# Mutants of a minibinder designed against a DUF3421 domain-containing protein

The target was a DUF3421 domain-containing protein from Autobranchia.

Target sequence: MVGWQSTNGSNIPDHAVRGGYDSDRRPLFVARASHNGEWVPGKAAYHLPGCHIPWGGEEIIKQDYEVLVFHARENGFLDWQKCHGGECPSKAFFCHPGVYPARAYYEGGLHPGKCYPPHGCAYISYGGKEISLKDYEVLYQAK

Starting binder sequence: MTLYSLIIYRYENGDFHPYRPKPFNKPYLSKEEAYQVIKELMEFVKARGIDPSDIGILVDEMER

Folding the sequences together gives this model.
Amino acid sequence: MVGWQSTNGSNIPDHAVRGGYDSDRRPLFVARASHNGEWVPGKAAYHLPGCHIPWGGEEIIKQDYEVLVFHARENGFLDWQKCHGGECPSKAFFCHPGVYPARAYYEGGLHPGKCYPPHGCAYISYGGKEISLKDYEVLYQAK
Amino acid sequence: MTLYSLIIYRYENGDFHPYRPKPFNKPYLSKEEAYQVIKELMEFVKARGIDPSDIGILVDEMER
């Protein structure tokens, strides 16, 4: 159903998967960027200069990244499942083995980020920092 | 109270594009309602000769 499409800067294709909204309600999209040999889920938008990823306690901006897009023709639909404490649904879409696109409410927005279940939380990037949250949502393919 | 919407895309001319069928371009009161409405959307598109596999759907909460 979905795939990763290369892009840069603020260039978001019109079939990109919406993952949330900034505090001023501008849309945020599910993205990933390569950092230190790993694909790290994060957020991108028309108003952001690149993909913002949570990594190592910091918000890191990557100019070249991939955005999640509708790609393959197939039956079904996408939804977000509420999760806590490292939970992940069996049909969770993953970014990199063991790392899942997630989103969490923080400071008036709903921010795409990452979940790594062994850490028992999700992480988002906000205000230059990596923010840890135990209540989050994971993207999955529903029926 | 949280409202939900269907974000809908249609495969045409080699790619997916935003698709806004008027009966379905509105808020729903729960995810359960939205899931039932997806069944109605599938019948709607079939009636118009659209293959259901050409329709991408994301269930999402509505921005306030």

Nothing was measured experimentally; all structures and all effects on binding are computational predictions.

(1) The first mutant had histidine in place of binder Tyr9, a first-strand residue that lay against target His15 and Phe70 and hydrogen-bonded to the backbone of target Ala16. It was a better predicted binder than the starting design and became the reference. Histidine kept the packing without the hydrogen bond, which suggests that a smaller ring suited this site and that the bond was dispensable.

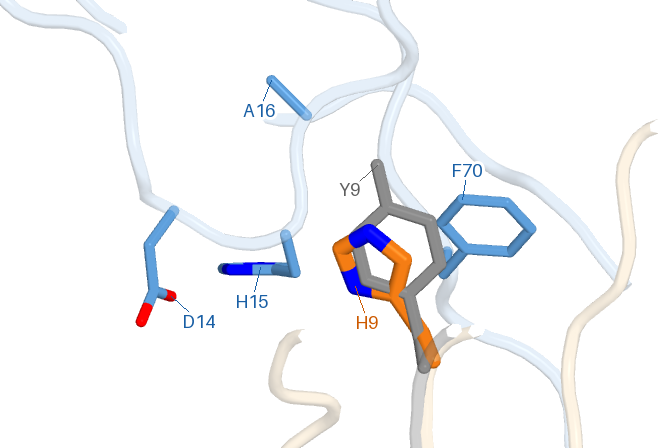
Histidine (orange) in place of binder Tyr9 (gray), with target Asp14, His15, Ala16 and Phe70 in blue. These views use one predicted model apiece and draw its polar contacts as dashes; the text follows the consensus of the predictions, so the two can differ.

(2) Lysine was put in place of Ser53, a binder loop residue that touched target Arg73 and Glu74 and hydrogen-bonded through its backbone to Glu74 and Asn75. The mutation was predicted to boost binding and was carried forward. Lysine kept the backbone bond to Glu74 and extended the packing to Asn75. Its length and its positive charge near Glu74 may both have helped, although no salt bridge was seen.

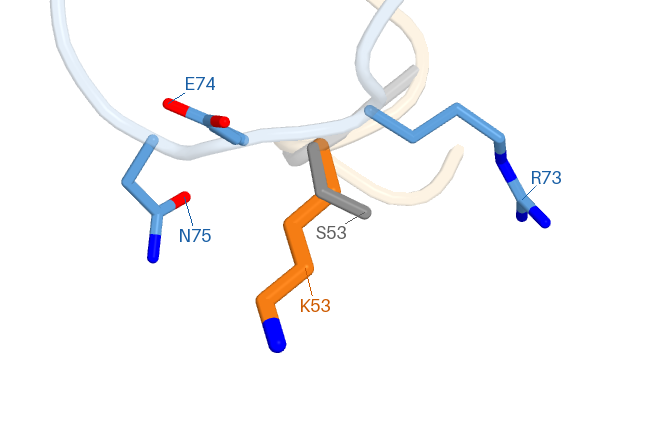
Lysine in place of binder Ser53, with target Arg73, Glu74 and Asn75.

(3) This mutant carried aspartate in place of binder Lys53, which lay along target Arg73, Glu74 and Asn75. It was expected to be a weaker binder than the reference, so lysine stayed. Aspartate hydrogen-bonded to the backbone of this target loop but lost the packing, probably because it was too short; its charge may also have been unwelcome beside Glu74.

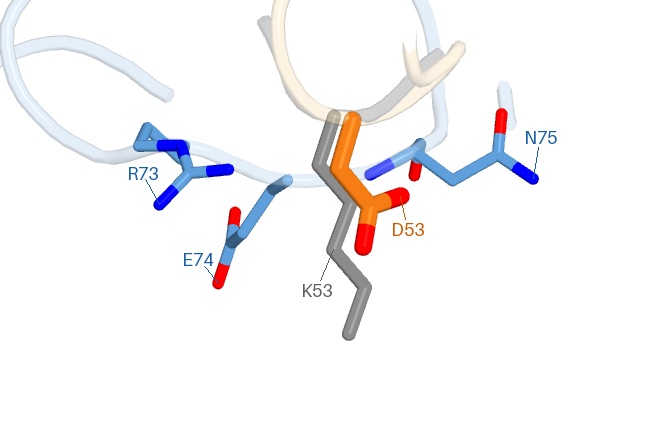
Aspartate in place of binder Lys53, with target Arg73, Glu74 and Asn75.

(4) Two binder mutations were combined: serine in place of Asp15, which only grazed target His15, and proline in place of the terminal Arg64, whose backbone hydrogen-bonded to target Arg25. Predicted binding was essentially unchanged, and neither was kept. Both contacts persisted, as might be expected if neither original side chain contributed much.

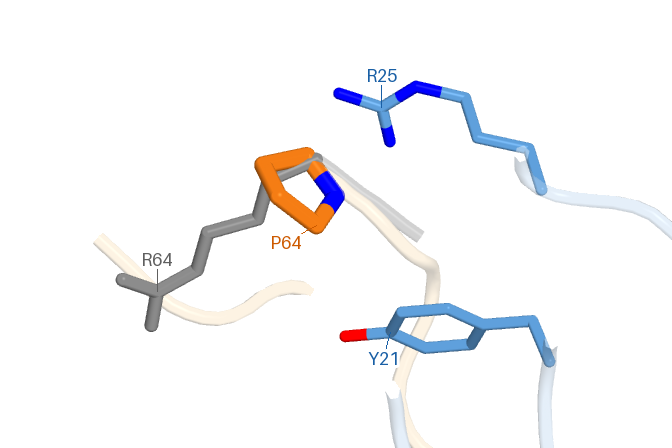
Proline in place of binder Arg64, with target Tyr21 and Arg25.

(5) In the binder's third strand, glutamate was introduced in place of Asp60, which formed a salt bridge with target Arg103. The result was a poorer predicted binder, and the reference stood. Glutamate paired with target Arg18 as well as Arg103, so its own contacts did not explain the loss. A shift of binder Arg64, which left target Arg25 and approached the like-charged Arg103, may have contributed.

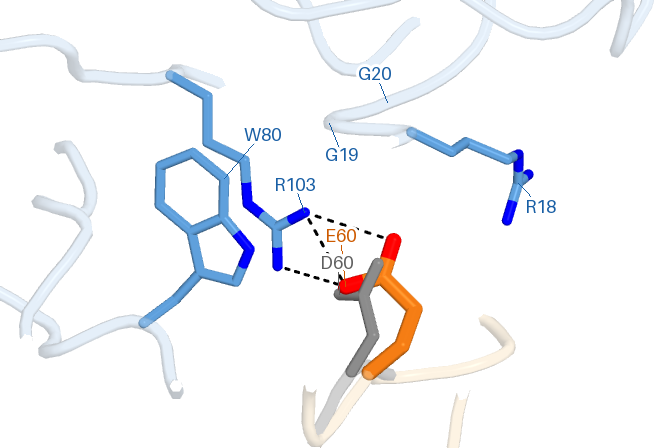
Glutamate in place of binder Asp60, with target Arg18, Trp80 and Arg103.

(6) The next mutant had leucine in place of binder Asp60, the salt-bridge partner of target Arg103. This was predicted to diminish binding greatly and was not retained. The mutant could not be placed reliably on the target, so its contacts were unknown. A hydrophobic side chain presumably left the arginine without a compensating charge.

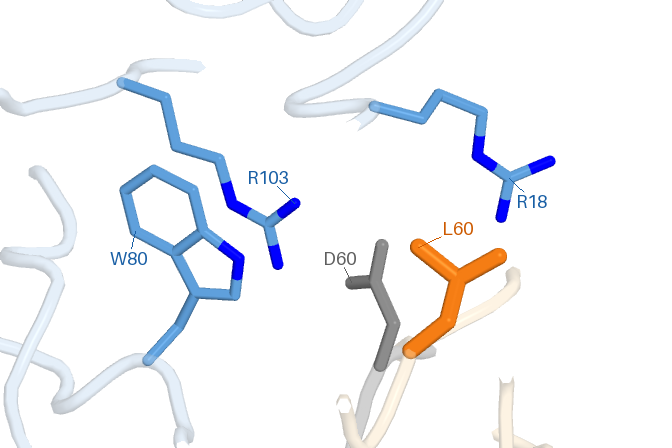
Leucine in place of binder Asp60, superimposed on the reference pose, with target Arg18, Trp80 and Arg103.

(7) Tyrosine was tested in place of binder Lys53, which contacted target Arg73, Glu74 and Asn75. A weaker binder was expected, and lysine remained. Tyrosine reproduced both the packing and the backbone bond to Glu74, so the contacts gave no explanation. Together with the serine and aspartate results, this suggests that lysine's charge or flexibility mattered beyond its size.

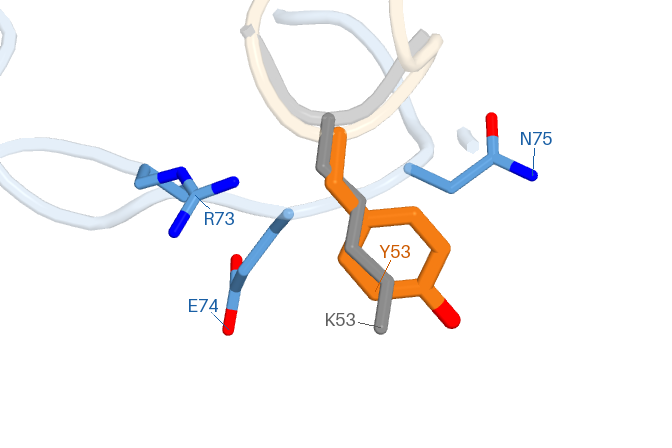
Tyrosine in place of binder Lys53, with target Arg73, Glu74 and Asn75.

(8) Asparagine was put in place of Ile55, a residue of the binder's third strand in only marginal contact with target Glu74. The mutant was a much poorer predicted binder and was set aside. Its modelled complex was too uncertain to interpret. Because isoleucine hardly met the target, it may instead have supported the binder's fold, a role ill suited to a polar residue with low strand propensity.

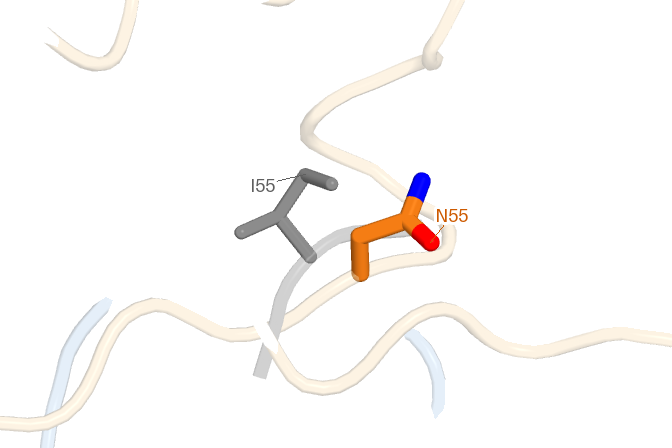
Asparagine in place of binder Ile55, superimposed on the reference pose.

(9) This mutant bore arginine in place of Tyr11, which rested against target Arg73 from the binder's first strand. It was expected to be a far weaker binder, and tyrosine was kept. The new arginine touched target Ala72 instead, and binder Phe16 and Lys53 also lost their packing against Arg73. Repulsion between the arginines plausibly displaced a side chain on which several binder residues relied.

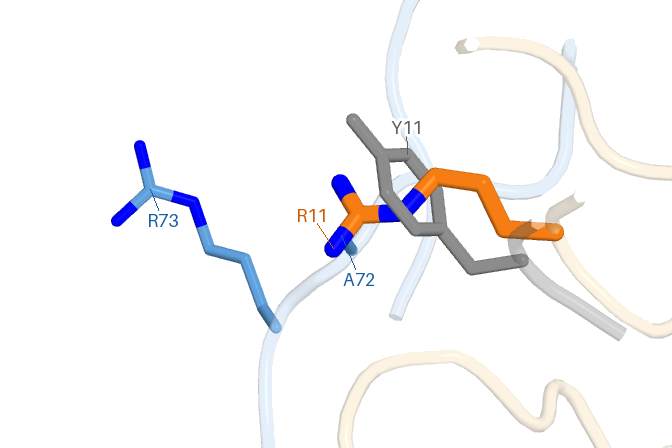
Arginine in place of binder Tyr11, with target Ala72 and Arg73.

(10) In the binder's helix, methionine was introduced in place of Ile38, which sat against target Phe77. The mutation was predicted to diminish binding sharply and was discarded. No dependable binding geometry emerged. Since methionine is also hydrophobic, the compact, branched shape of isoleucine was probably important, either against Phe77 or within the binder.

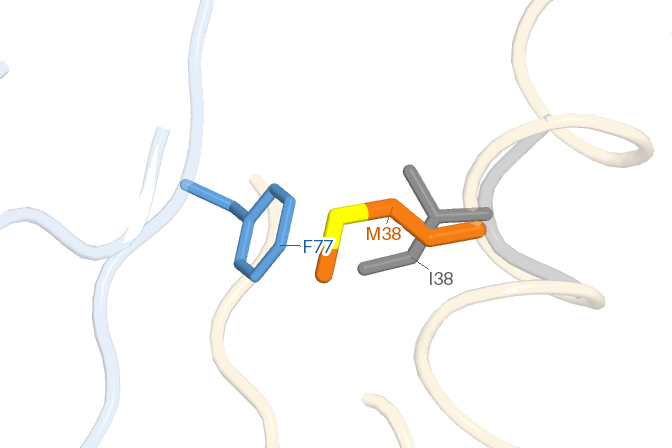
Methionine in place of binder Ile38, superimposed on the reference pose, with target Phe77.

(11) Tyrosine was restored in place of binder His9, which contacted target His15 and Phe70, now with Lys53 present. This gave a poorer predicted binder, and histidine stayed. The hydrogen bond to the backbone of target Ala16 returned, and contacts elsewhere were both gained and lost. As in the first comparison, that bond apparently did not make up for some advantage of the smaller ring.

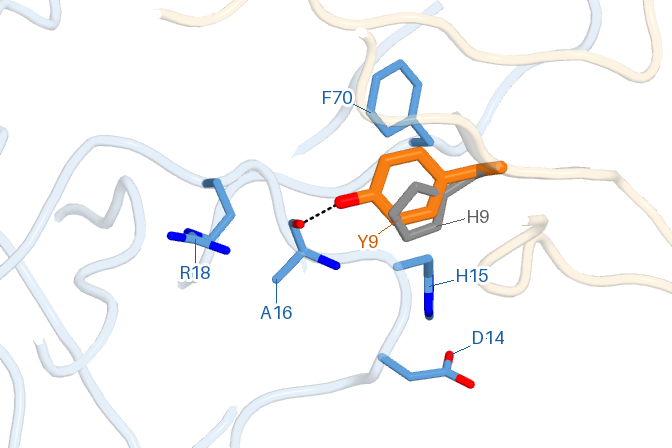
Tyrosine in place of binder His9, with target Asp14, His15, Ala16, Arg18 and Phe70.

(12) A double mutant had glutamate in place of binder Asp15, which lightly touched target His15, and serine in place of binder Glu61, which lay near the like-charged target Glu137. It was expected to be a stronger binder and became the reference. Ser61 hydrogen-bonded to target Arg103, and the neighbouring binder Met62 and Glu63 gained contacts with target Tyr21, whereas Glu15 approached the like-charged target Asp14. Relief of repulsion at position 61 is a plausible reason, but the mutations were not tested separately.

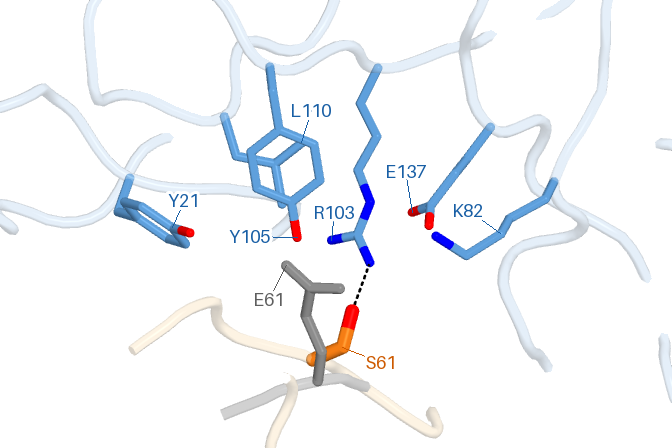
Serine in place of binder Glu61, with target residues including Tyr21, Arg103 and Glu137.

(13) Asparagine in place of binder Lys53, which lay along target Arg73 to Asn75, was combined with threonine in place of binder Ser61, which hydrogen-bonded to target Arg103. The pair was predicted to diminish binding, and neither was adopted. Asn53 no longer packed against Arg73 or Asn75. Thr61 kept its hydrogen bond, but binder Met62 and Glu63 lost their contacts with target Tyr21. Either mutation could have been responsible.

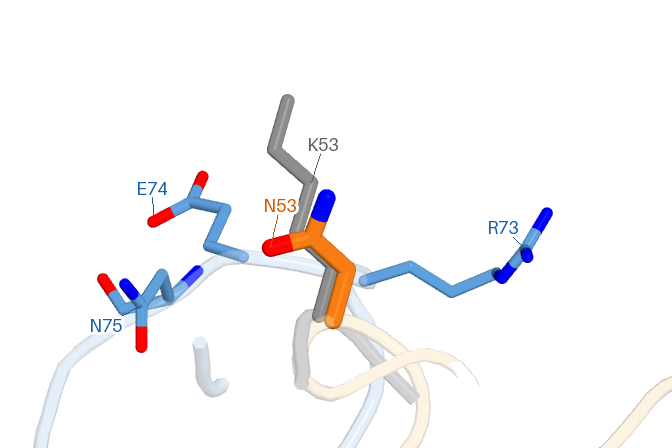
Asparagine in place of binder Lys53, with target Arg73, Glu74 and Asn75.

(14) Arginine was tested in place of binder Ile38, the helix residue adjoining target Phe77. The mutant was a far poorer predicted binder, leaving the reference unchanged. Arginine still reached Phe77 but brought a positive charge near target Lys143. Repulsion may have added to the cost, although the result with uncharged methionine points to a need for isoleucine's shape as well.

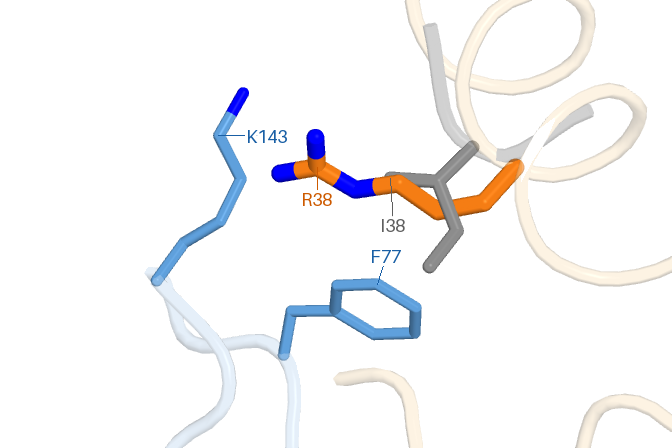
Arginine in place of binder Ile38, with target Phe77 and Lys143.

(15) This mutant had valine in place of Ile7, which contacted target Arg18 and Phe70 from the binder's first strand. It was expected to be a weaker binder and was not kept. Valine, shorter by one carbon, lost Phe70 and only brushed Arg18, suggesting that the full reach of isoleucine was needed to fill this space.

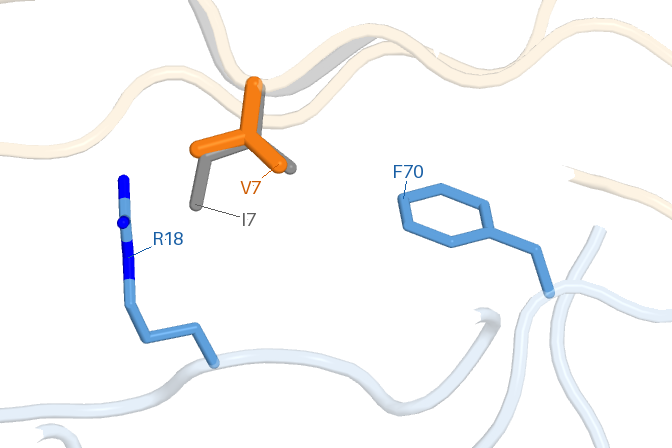
Valine in place of binder Ile7, with target Arg18 and Phe70.

(16) Histidine was put in place of binder Ile55, which scarcely reached target Glu74. The mutation was predicted to diminish binding, and isoleucine was retained. Histidine made the same marginal contact, so the interface did not account for the result. As with asparagine, poorer support of the binder's third strand is a possible cause.

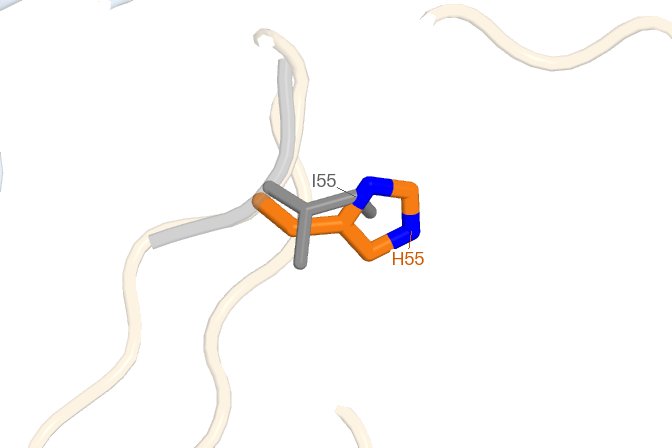
Histidine in place of binder Ile55.

(17) Serine in place of binder His17, which hydrogen-bonded to target Asp14, was paired with lysine in place of binder Asp54, which formed a salt bridge with target Arg73. A much weaker binder was expected, and both mutations were dropped. Neither new residue kept a stable contact with the target, and binder Tyr11 and Phe16 lost their packing against Arg73. Charge reversal beside that arginine is a likely contributor, but it could not be separated from the loss of His17.

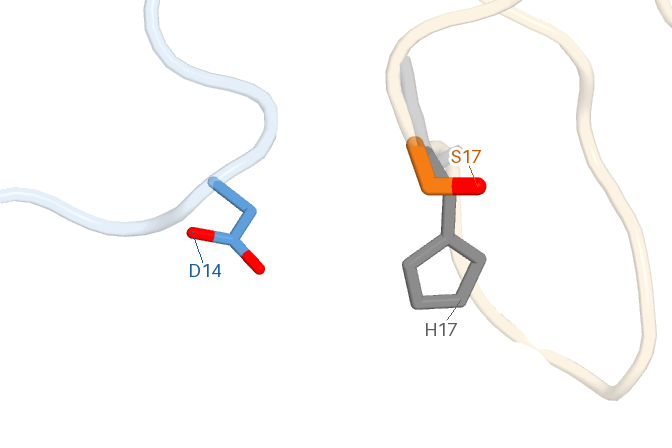
Serine in place of binder His17, with target Asp14.

The best design overall was mutant 12, which carried histidine in place of Tyr9, glutamate in place of Asp15, lysine in place of Ser53 and serine in place of Glu61. It was a far better predicted binder than the starting design, and its interface was modelled with confidence.

Final binder sequence: MTLYSLIIHRYENGEFHPYRPKPFNKPYLSKEEAYQVIKELMEFVKARGIDPKDIGILVDSMER

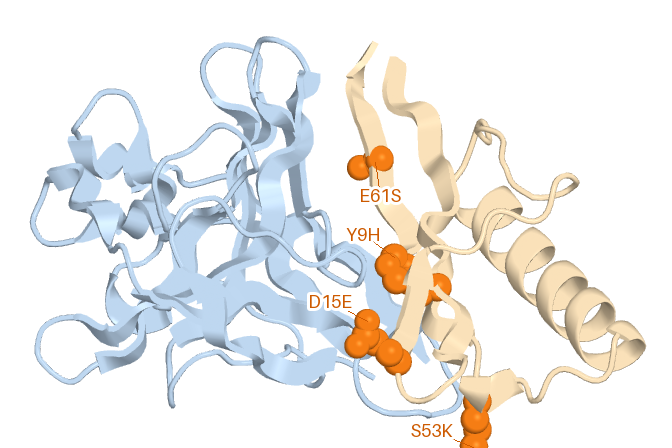
The final complex, with the target in pale blue, the binder in pale orange and the side chains that differ from the start as orange spheres.

Taken together, the predictions favored a binder whose third strand paired with the backbone of target Leu78 through Ile57 and Val59, with hydrophobic side chains covering the target's nearby phenylalanines. Target Phe77 was met by binder Tyr35, Ile38, Ile57 and Val59, and target Phe70 by binder Ile7, His9 and Phe16. Binder Lys31 and Tyr35 added polar contacts to target Asp79. Among those of these positions that were varied, isoleucine was preferred at 7 and 38, and histidine over tyrosine at 9. Isoleucine was also preferred at 55, despite its minimal target contact.

Around this core, the predictions favored complementary charge. Target Arg73 was best accommodated by binder Asp51 and Asp54 with the aromatic Tyr11 and Phe16, while lysine suited position 53, beside target Glu74. Target Arg18 and Arg103 were best matched by a short acidic residue at binder position 60, and the best design had a small, neutral hydrogen-bonding residue at 61, where glutamate had faced target Glu137. The predictions disfavored arginine at 11 or 38, methionine at 38, a shorter side chain at 7, polar residues at 55, a longer or hydrophobic residue at 60 and, tested only together, lysine at 54 with serine at 17.